# Designing a nanobody against an Acinetobacter BapA prefix-like protein

The starting design is a nanobody (VHH) that sits across strands and loops of a BapA prefix-like domain-containing protein from the Acinetobacter calcoaceticus/baumannii complex. All structures and outcomes here are predictions, not experimental measurements.

Target: MVQVSLMANNASKNNTVDINVGQTKNIVVNPKEVAKIDINPEKISSITREGNSAIVHLKDGTEIVLENYFISENPQILFK

Starting design: QVQLQESGGGLVQPGGSLRLSCIASGRTFGVWFIGWFRQVPGKERTFVSGINLLDGGTYYVNSVKGRFTISRDRAKNTVYLQMNSLKPEDTAVYYCAAKSFSRAYPYWGQGTQVTVSS

The two are predicted to dock like this:
């Protein structure tokens, strides 16, 4: 299981999403949000781009699709 | 485009075995992970097992560890799921999925029915 948090500078709370092993999960990144993926970076197979989305491919087959990542105001992915 | 053909499903008694096959064809450039998912009516597809084609790592959901074994035959572009000690709760449609770096959505096969019943 992988937890993804969407964090905004002005928000009092973060949205979080849990992703089960092997799932492909689409998460919309709003313009003022930054994504944190709560994993050790060693578990990443690759990070690729499709249109405006960043796709984080984990070694166990889990995929995290960060929609609108490349058009967000501060495109950045944080890890554990 | 990647095409997946599943085979090997069927009806077996509890304790029995089946071997599922997934043949990948087409433009498999960029395919890095092939996995098996299963689905019962009214529920989402859930992960069963997968193999990372880059490092050879194999992955299993806890409920099938020790009973199921995933493997591949590179010469035949085929991934196998050996299912031993089958239980009624393994009854589902089993889908092969191929994950490619070239797009966000996996390629899916048509599915093969596995039924474990007395």
């Amino acid at each position: 299981m992988v937890q993804v948090s969407l964090m905004a500078n002005n928000a009092s709370k973060n949205n979080t999403v849990d992703i089960n092993v092997g799932q492909t999960k689409n998460i919309v990144v709003n313009p003022k949000e930054v994504a944190k993926i709560d994993i050790n970076p060693e578990k990443i197979s690759s990070i690729t781009r499709e249109g405006n989305s960043a796709i984080v491919h984990l070694k166990d087959g889990t995929e995290i699709v960060l929609e609108n990542y490349f058009i967000s105001e501060n495109p950045q992915i944080l890890f554990k | 485009q990647v095409q997946l053909q599943e085979s090997g499903g069927g009806l077996v008694q509890p304790g029995g075995s089946l071997r599922l096959s997934c043949i990948a064809s087409g433009r498999t450039f960029g395919v890095w992970f092939i996995g098996w998912f299963r689905q019962v009516p009214g529920k989402e597809r859930t992960f069963v097992s997968g193999i990372n084609l880059l490092d050879g790592g194999t992955y299993y959901v806890n409920s099938v560890k020790g009973r199921f074994t995933i493997s591949r035959d590179r010469a035949k572009n085929t991934v196998y799921l050996q299912m031993n000690s089958l239980k009624p709760e393994d009854t589902a449609v089993y889908y092969c999925a191929a994950k490619s770096f070239s797009r966000a959505y996996p390629y899916w096969g048509q599915g093969t029915q596995v039924t474990v019943s007395s």

Numbering is sequential along each chain, and residues are the nanobody's unless marked as the target's.

Trp32 and Phe33 in CDR1, with Asn52 and Tyr59 in CDR2, cover the target's turn between His57 and Glu63. Framework residues Phe37 and Phe47 meet the loop around target Gly22. In CDR3, Lys99 hydrogen-bonds to both regions, while Phe101, Ala104 and Pro106 rest on the strands.

## Design 1

With Phe33Ser and Tyr59Phe, the design ranks far worse than the start. Phe33 normally covers target Asp60 and Gly61, and Tyr59 lies against target Lys59 and Asp60. The variant cannot be placed reliably, perhaps because serine leaves the turn uncovered.

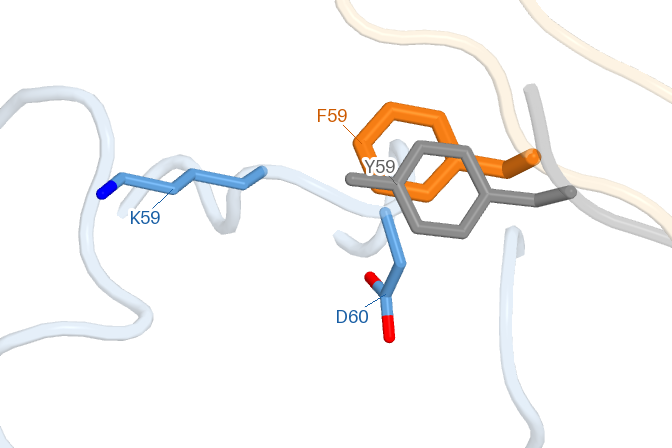
Tyr59Phe beside target Lys59 and Asp60, with the old side chain gray, the new one orange and target residues blue. Here and below, any dashes link polar atoms that lie close in one sampled model; some don't hold up in repeat predictions, and the text doesn't count them.

## Design 2

Phe101Leu and Ser102Asp improve the modelled interface, and both are carried forward. Leu101 keeps the ring's contact with target His57 but loses target Ser46. Asp102 grazes target Glu50, where serine had no steady partner. These contacts do not explain the gain.

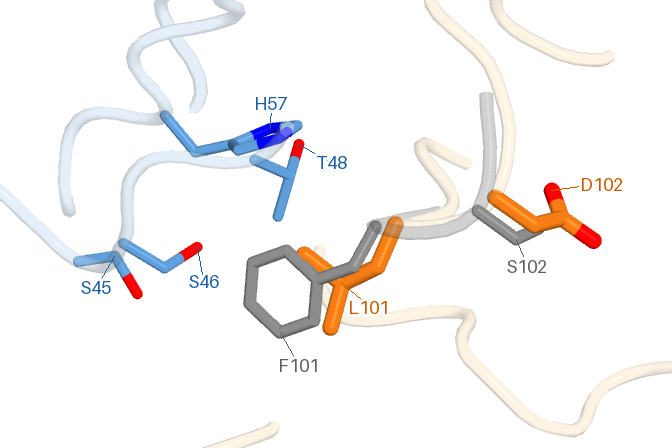
Phe101Leu and Ser102Asp with target Ser45, Ser46, Thr48 and His57.

## Design 3

Combining Phe33Leu, Ser100Val and Ala104Leu makes predicted binding far weaker than in design 2, with no dependable pose. Ser100 is peripheral, but Phe33 covers the turn and Ala104 fits against target Ile55 and Val65. Losing the flat ring or crowding the alanine's site could be responsible.

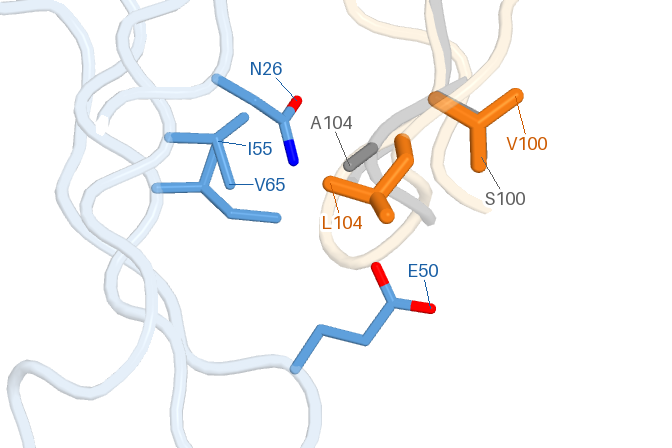
Ala104Leu and Ser100Val with target Glu50, Ile55 and Val65.

## Design 4

The pair Phe33His and Tyr59Trp ranks far lower, and its placement is uncertain. Both positions stay aromatic, which suggests that ring size or polarity also matters over target Lys59 to Gly61.

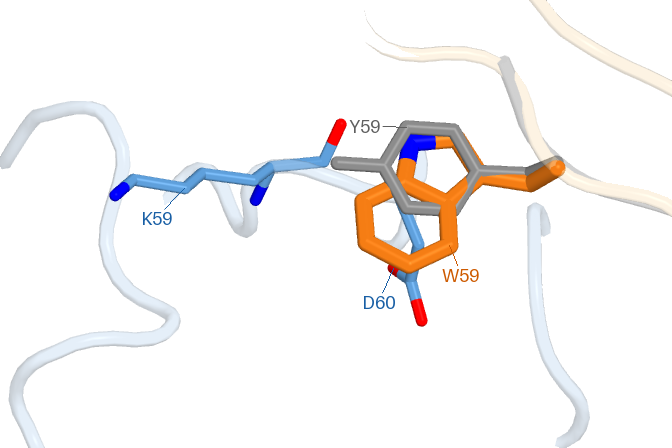
Tyr59Trp, overlaid on the earlier pose, beside target Lys59 and Asp60.

## Design 5

With Trp32Tyr and Leu101Tyr, the nanobody is predicted to bind far more tightly and becomes the best design so far. Tyr32 trades tryptophan's broad contact for hydrogen bonds to target His57 and Glu63. Tyr101 keeps leucine's contact with target His57, reaches target Ser46 and hydrogen-bonds to target Ser45.

Tyrosine offers both a ring and a hydroxyl, which plausibly suits this polar surface, though neither mutation is tested alone. The gain comes despite Ala104 losing its backbone hydrogen bond to target Glu50 and its contact with target Val65.

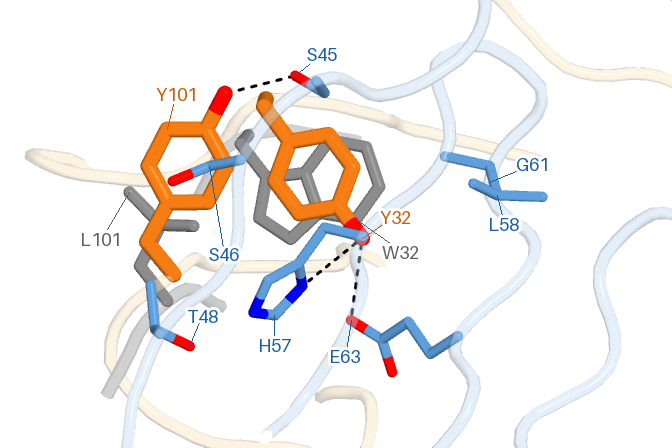
Trp32Tyr and Leu101Tyr with target Ser45, Ser46, His57 and Glu63.

## Design 6

Ser100Thr and Arg103Lys rank far worse than design 5 and leave the pose unresolved. Both original residues only brush target His57 and Glu63, with Arg103 also near target Glu50. Such light contacts do not explain why conservative changes cost so much.

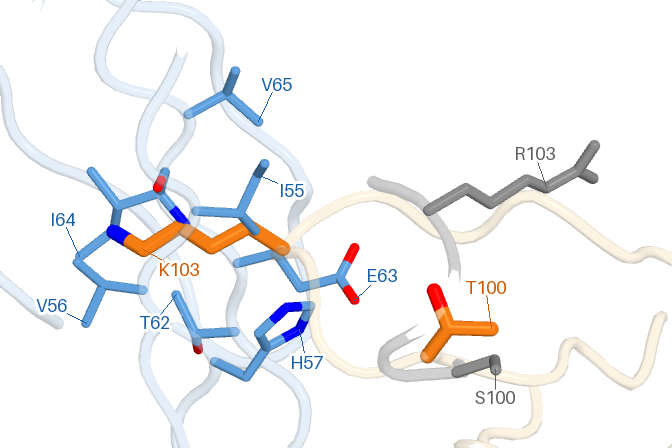
Arg103Lys and Ser100Thr, overlaid on the earlier pose, near target His57 and Glu63.

## Design 7

Under Gly30Asp, Tyr32Trp and Tyr101Phe, the modelled interface deteriorates sharply. Position 30 stays out of steady contact. The new rings touch more of the target, and hydrogen bonds form from Asn52 to target Ser45 and from the Ala104 backbone to target Glu50. However, the tyrosines' hydrogen bonds vanish, suggesting that they outweigh the extra packing.

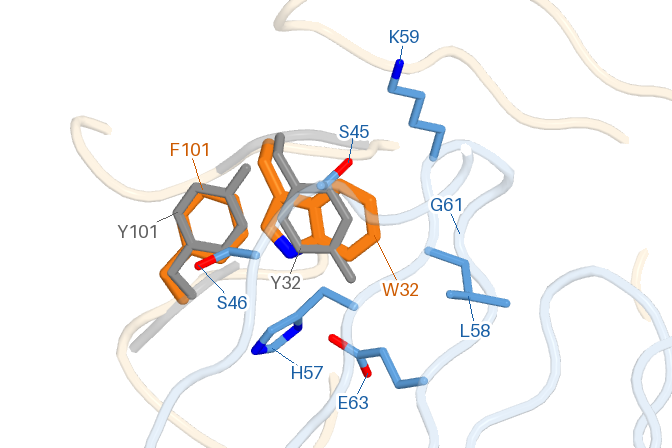
Tyr32Trp and Tyr101Phe with target Ser45, Ser46, His57 and Glu63.

## Design 8

Predicted binding is far weaker with Tyr32Phe and Tyr59Leu, and no clear pose emerges. Phe32 lacks the hydroxyl for bonding to target His57 and Glu63, while Leu59 takes a ring off the turn. Either loss could matter.

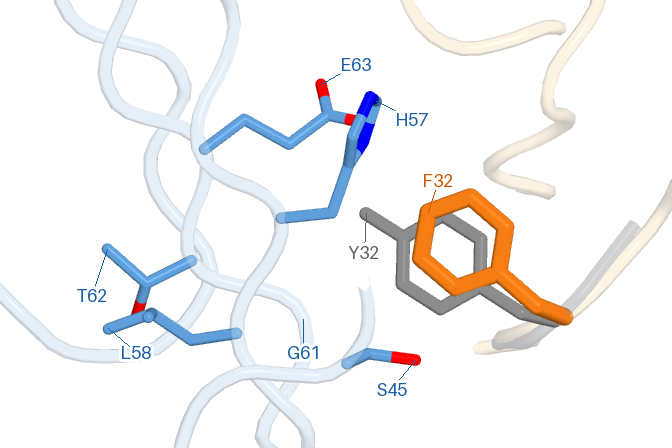
Tyr32Phe, overlaid on the earlier pose, near target His57 and Glu63.

## Design 9

Lys99His alone ranks far lower and cannot be positioned with confidence. Lysine hydrogen-bonds to target Thr24 and the backbones of target Gly22 and Gly61, and lies against target Glu63. Histidine, shorter and mostly neutral, probably cannot bridge these loops.

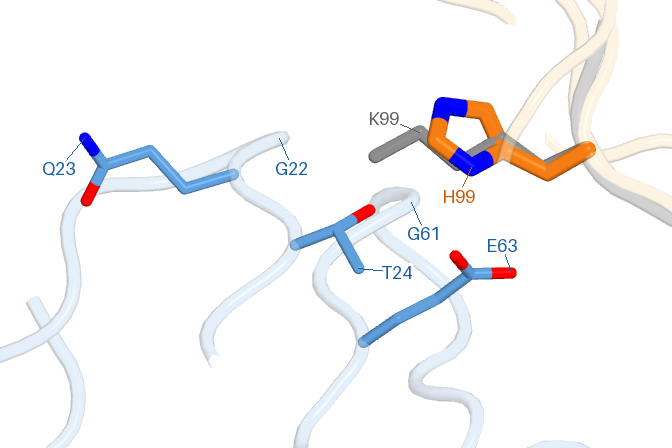
Lys99His, overlaid on the earlier pose, among target Gly22, Thr24, Gly61 and Glu63.

## Design 10

Leu54Glu ranks higher than design 5 and is kept. Either side chain only skims target Ser45, while Tyr101 exchanges its hydrogen bond to that serine for simple contact. Glutamate may suit this polar edge better than leucine, but the contacts give no clear reason.

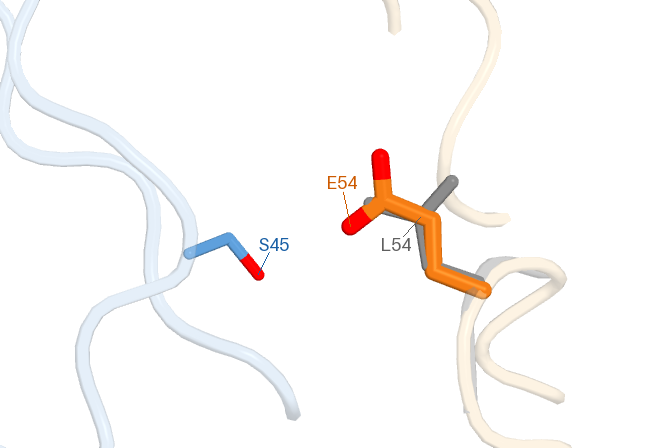
Leu54Glu beside target Ser45.

## Design 11

With Asn52Leu and Ala104Leu, the design ranks far worse than design 10 and has no reliable pose. Leucine cannot replace the Asn52 hydrogen bond to the backbone of target Lys59. It may also crowd position 104, where alanine in design 10 touches target Ile55 and again bonds through its backbone to target Glu50.

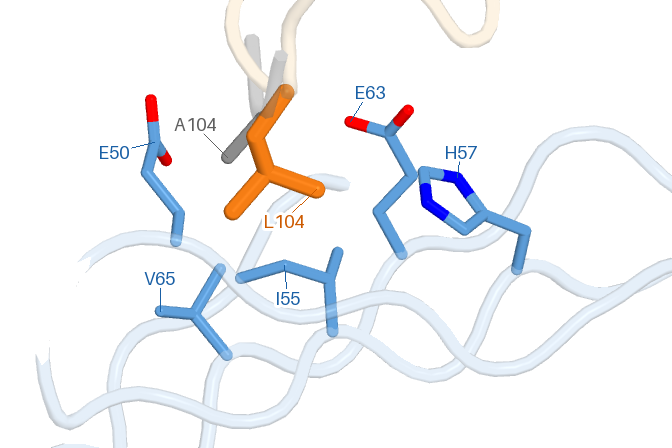
Ala104Leu, overlaid on the earlier pose, near target Glu50, Ile55 and Val65.

## Design 12

Asp55Gly and Tyr59Gln greatly weaken predicted binding, leaving the new contacts unknown. Asp55 only grazes target Lys59, whereas Tyr59 rests against it and target Asp60. The lost ring is a plausible cause, though glycine may also loosen CDR2.

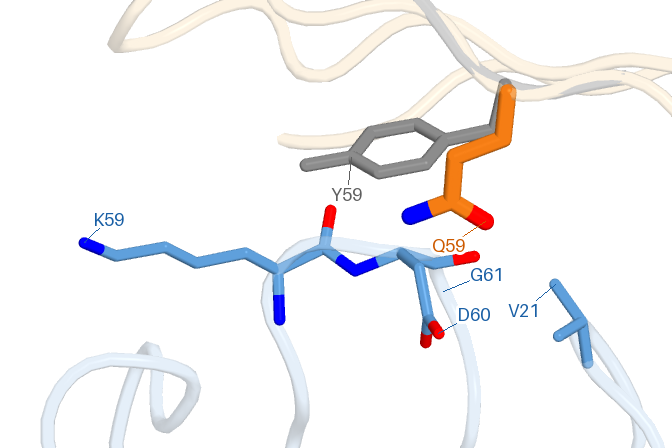
Tyr59Gln, overlaid on the earlier pose, near target Lys59 and Asp60.

## Design 13

Tyr32Met with Ala104Asn ranks far lower and yields no trustworthy placement. Methionine cannot reproduce tyrosine's hydrogen bonds to target His57 and Glu63, and asparagine may be too large or polar beside target Ile55.

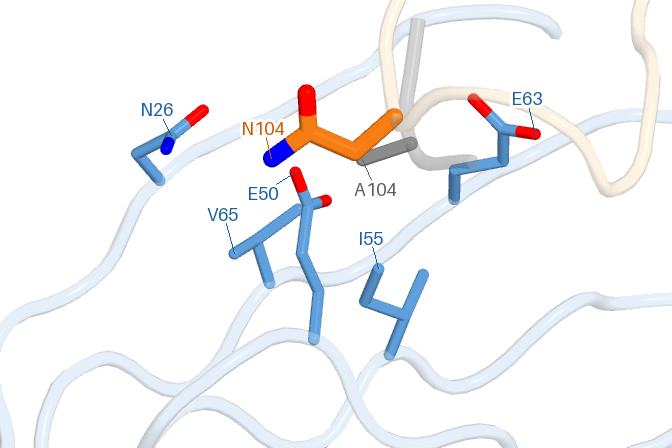
Ala104Asn with target Glu50, Ile55 and Val65.

## Design 14

The modelled interface deteriorates greatly with Phe33Tyr, Tyr59Phe and Tyr101Gln. Both rings on the turn keep their contacts, and Tyr33 adds a hydrogen bond to the backbone of target Asp60. Gln101, however, scarcely reaches target Ser45, Ser46 and His57, which tyrosine covers. That loss is the likeliest cause, although it is not isolated.

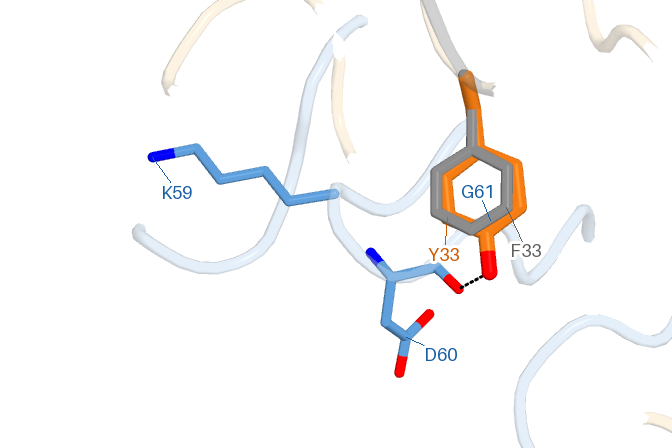
Phe33Tyr with target Lys59, Asp60 and Gly61.

## Design 15

A nanobody carrying Tyr59Arg and Tyr101Glu is predicted to bind far more weakly, and its pose is uncertain. Flexible, charged side chains probably substitute poorly for the rings against target Lys59 and His57, and arginine may also repel that lysine.

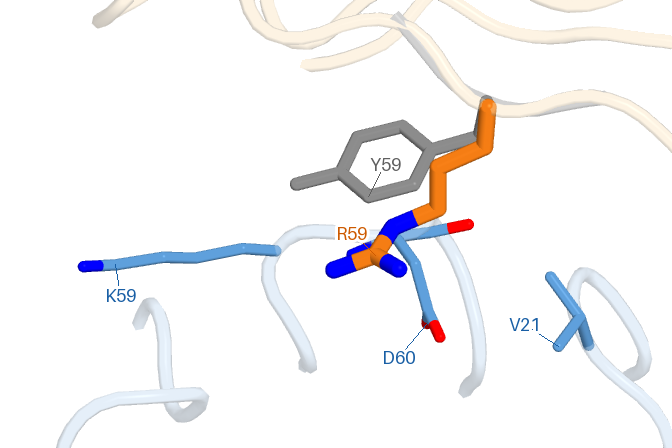
Tyr59Arg, overlaid on the earlier pose, near target Val21, Lys59 and Asp60.

## Design 16

Phe33Thr, Tyr59Leu and Ser100Asp together rank far worse, without a settled pose. Both rings over target Asp60 disappear, and a negative charge arrives near target Glu63. Any of these could contribute.

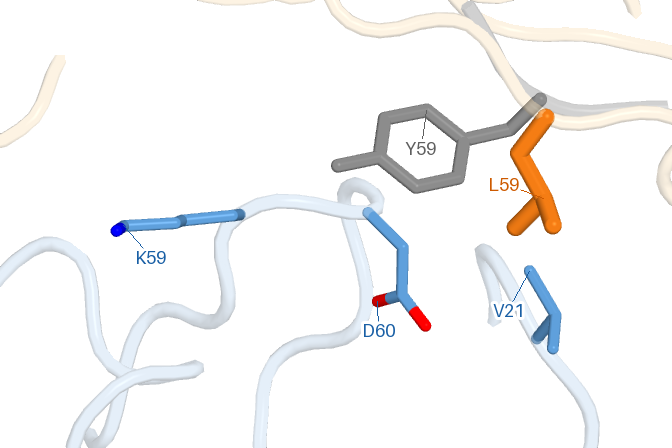
Tyr59Leu, overlaid on the earlier pose, near target Val21, Lys59 and Asp60.

## Design 17

Predicted binding is much weaker with Tyr32Lys, Tyr59Leu and Pro106Asn, and the complex is poorly defined. The rings against target His57 and Lys59 are gone. Pro106 has only faint contact with target Thr24, but its rigidity may help shape CDR3.

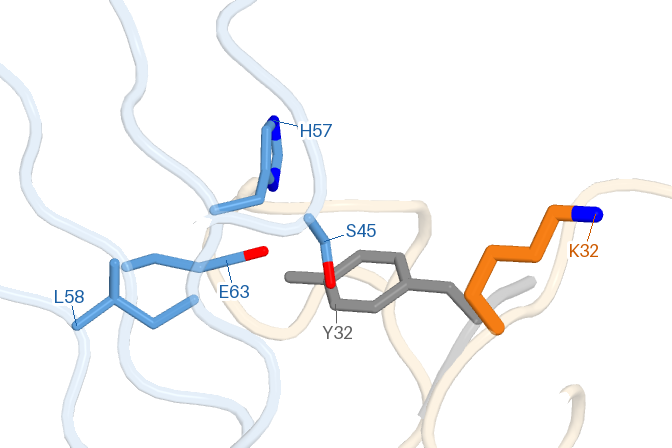
Tyr32Lys, overlaid on the earlier pose, near target His57 and Glu63.

## Design 18

Asn52Asp, Tyr101Met and Arg103Tyr rank far lower, with no reliable pose, so design 10 remains the best design so far. Arg103 makes only light contacts. Likelier causes are the loss of the ring over target Ser46 and His57, and aspartate's inability to donate a hydrogen bond to the backbone of target Lys59.

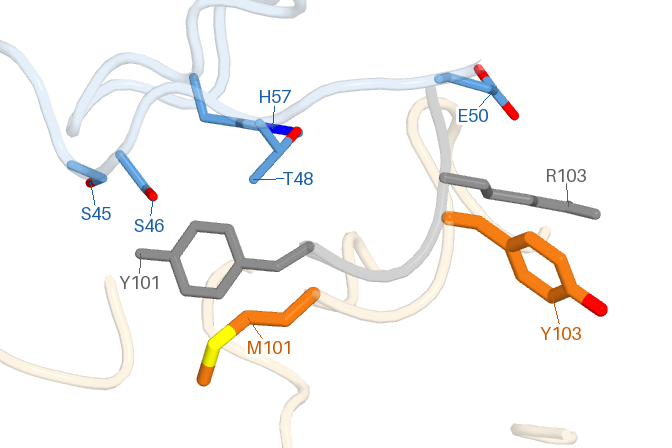
Tyr101Met and Arg103Tyr, overlaid on the earlier pose, near target Ser46, Glu50 and His57.

## Design 19

Phe29Gly, Asn52His and Tyr105Gly improve the modelled interface over design 10 and are kept. His52 gives up asparagine's bond to the backbone of target Lys59, but lies against that residue and hydrogen-bonds to target Ser45. Gly105 loses tyrosine's contacts with target Thr24 and Asn26 while retaining the backbone hydrogen bond to target Glu63. Position 29 has no steady contact either way.

Elsewhere, Asp55 forms a salt bridge with target Lys59, and Tyr101 reaches target Thr48 and returns to hydrogen bonding with target Ser45. The loops may be settling into a better fit, but no single mutation can be credited.

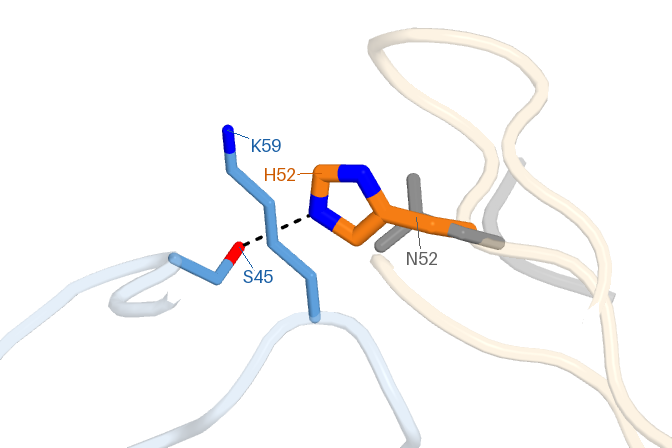
Asn52His with target Ser45 and Lys59.

## The resulting nanobody

Design 19 is the best overall and ranks far better than the start, with a confidently predicted interface. It carries Phe29Gly, Trp32Tyr, Asn52His, Leu54Glu, Phe101Tyr, Ser102Asp and Tyr105Gly.

Final design: QVQLQESGGGLVQPGGSLRLSCIASGRTGGVYFIGWFRQVPGKERTFVSGIHLEDGGTYYVNSVKGRFTISRDRAKNTVYLQMNSLKPEDTAVYYCAAKSYDRAGPYWGQGTQVTVSS

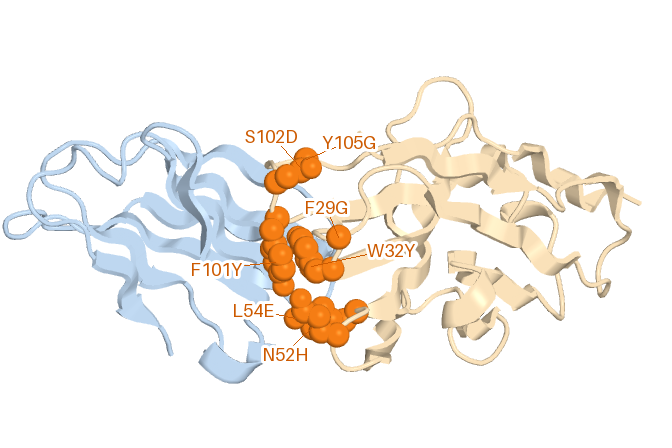
The final complex, with the target pale blue, the nanobody pale orange and side chains that differ from the start as orange spheres.

## What this target wants from a binder

The predictions favor tyrosines at 32 and 101, whose rings meet target His57 while their hydroxyls bond to polar groups such as target Glu63 and Ser45. They favor a long, positive lysine at 99 linking the target's loops, and Phe33 and Tyr59 over the turn at target Asp60. Phe37 and Phe47 cover target Gly22 and Val21, though alternatives are untested.

Around this core, the preferred designs have a hydrogen-bond donor at 52, glutamate at 54, aspartate at 55 near target Lys59, and a small alanine at 104. Position 105 can contribute through its backbone alone.

The predictions disfavor histidine at 99, trading the hydroxyls at 32 and 101 for broader packing, removing the rings at 33 and 59, and enlarging 104. Apart from Lys99His, these warnings rest on combined mutations, so each is less certain for any one position.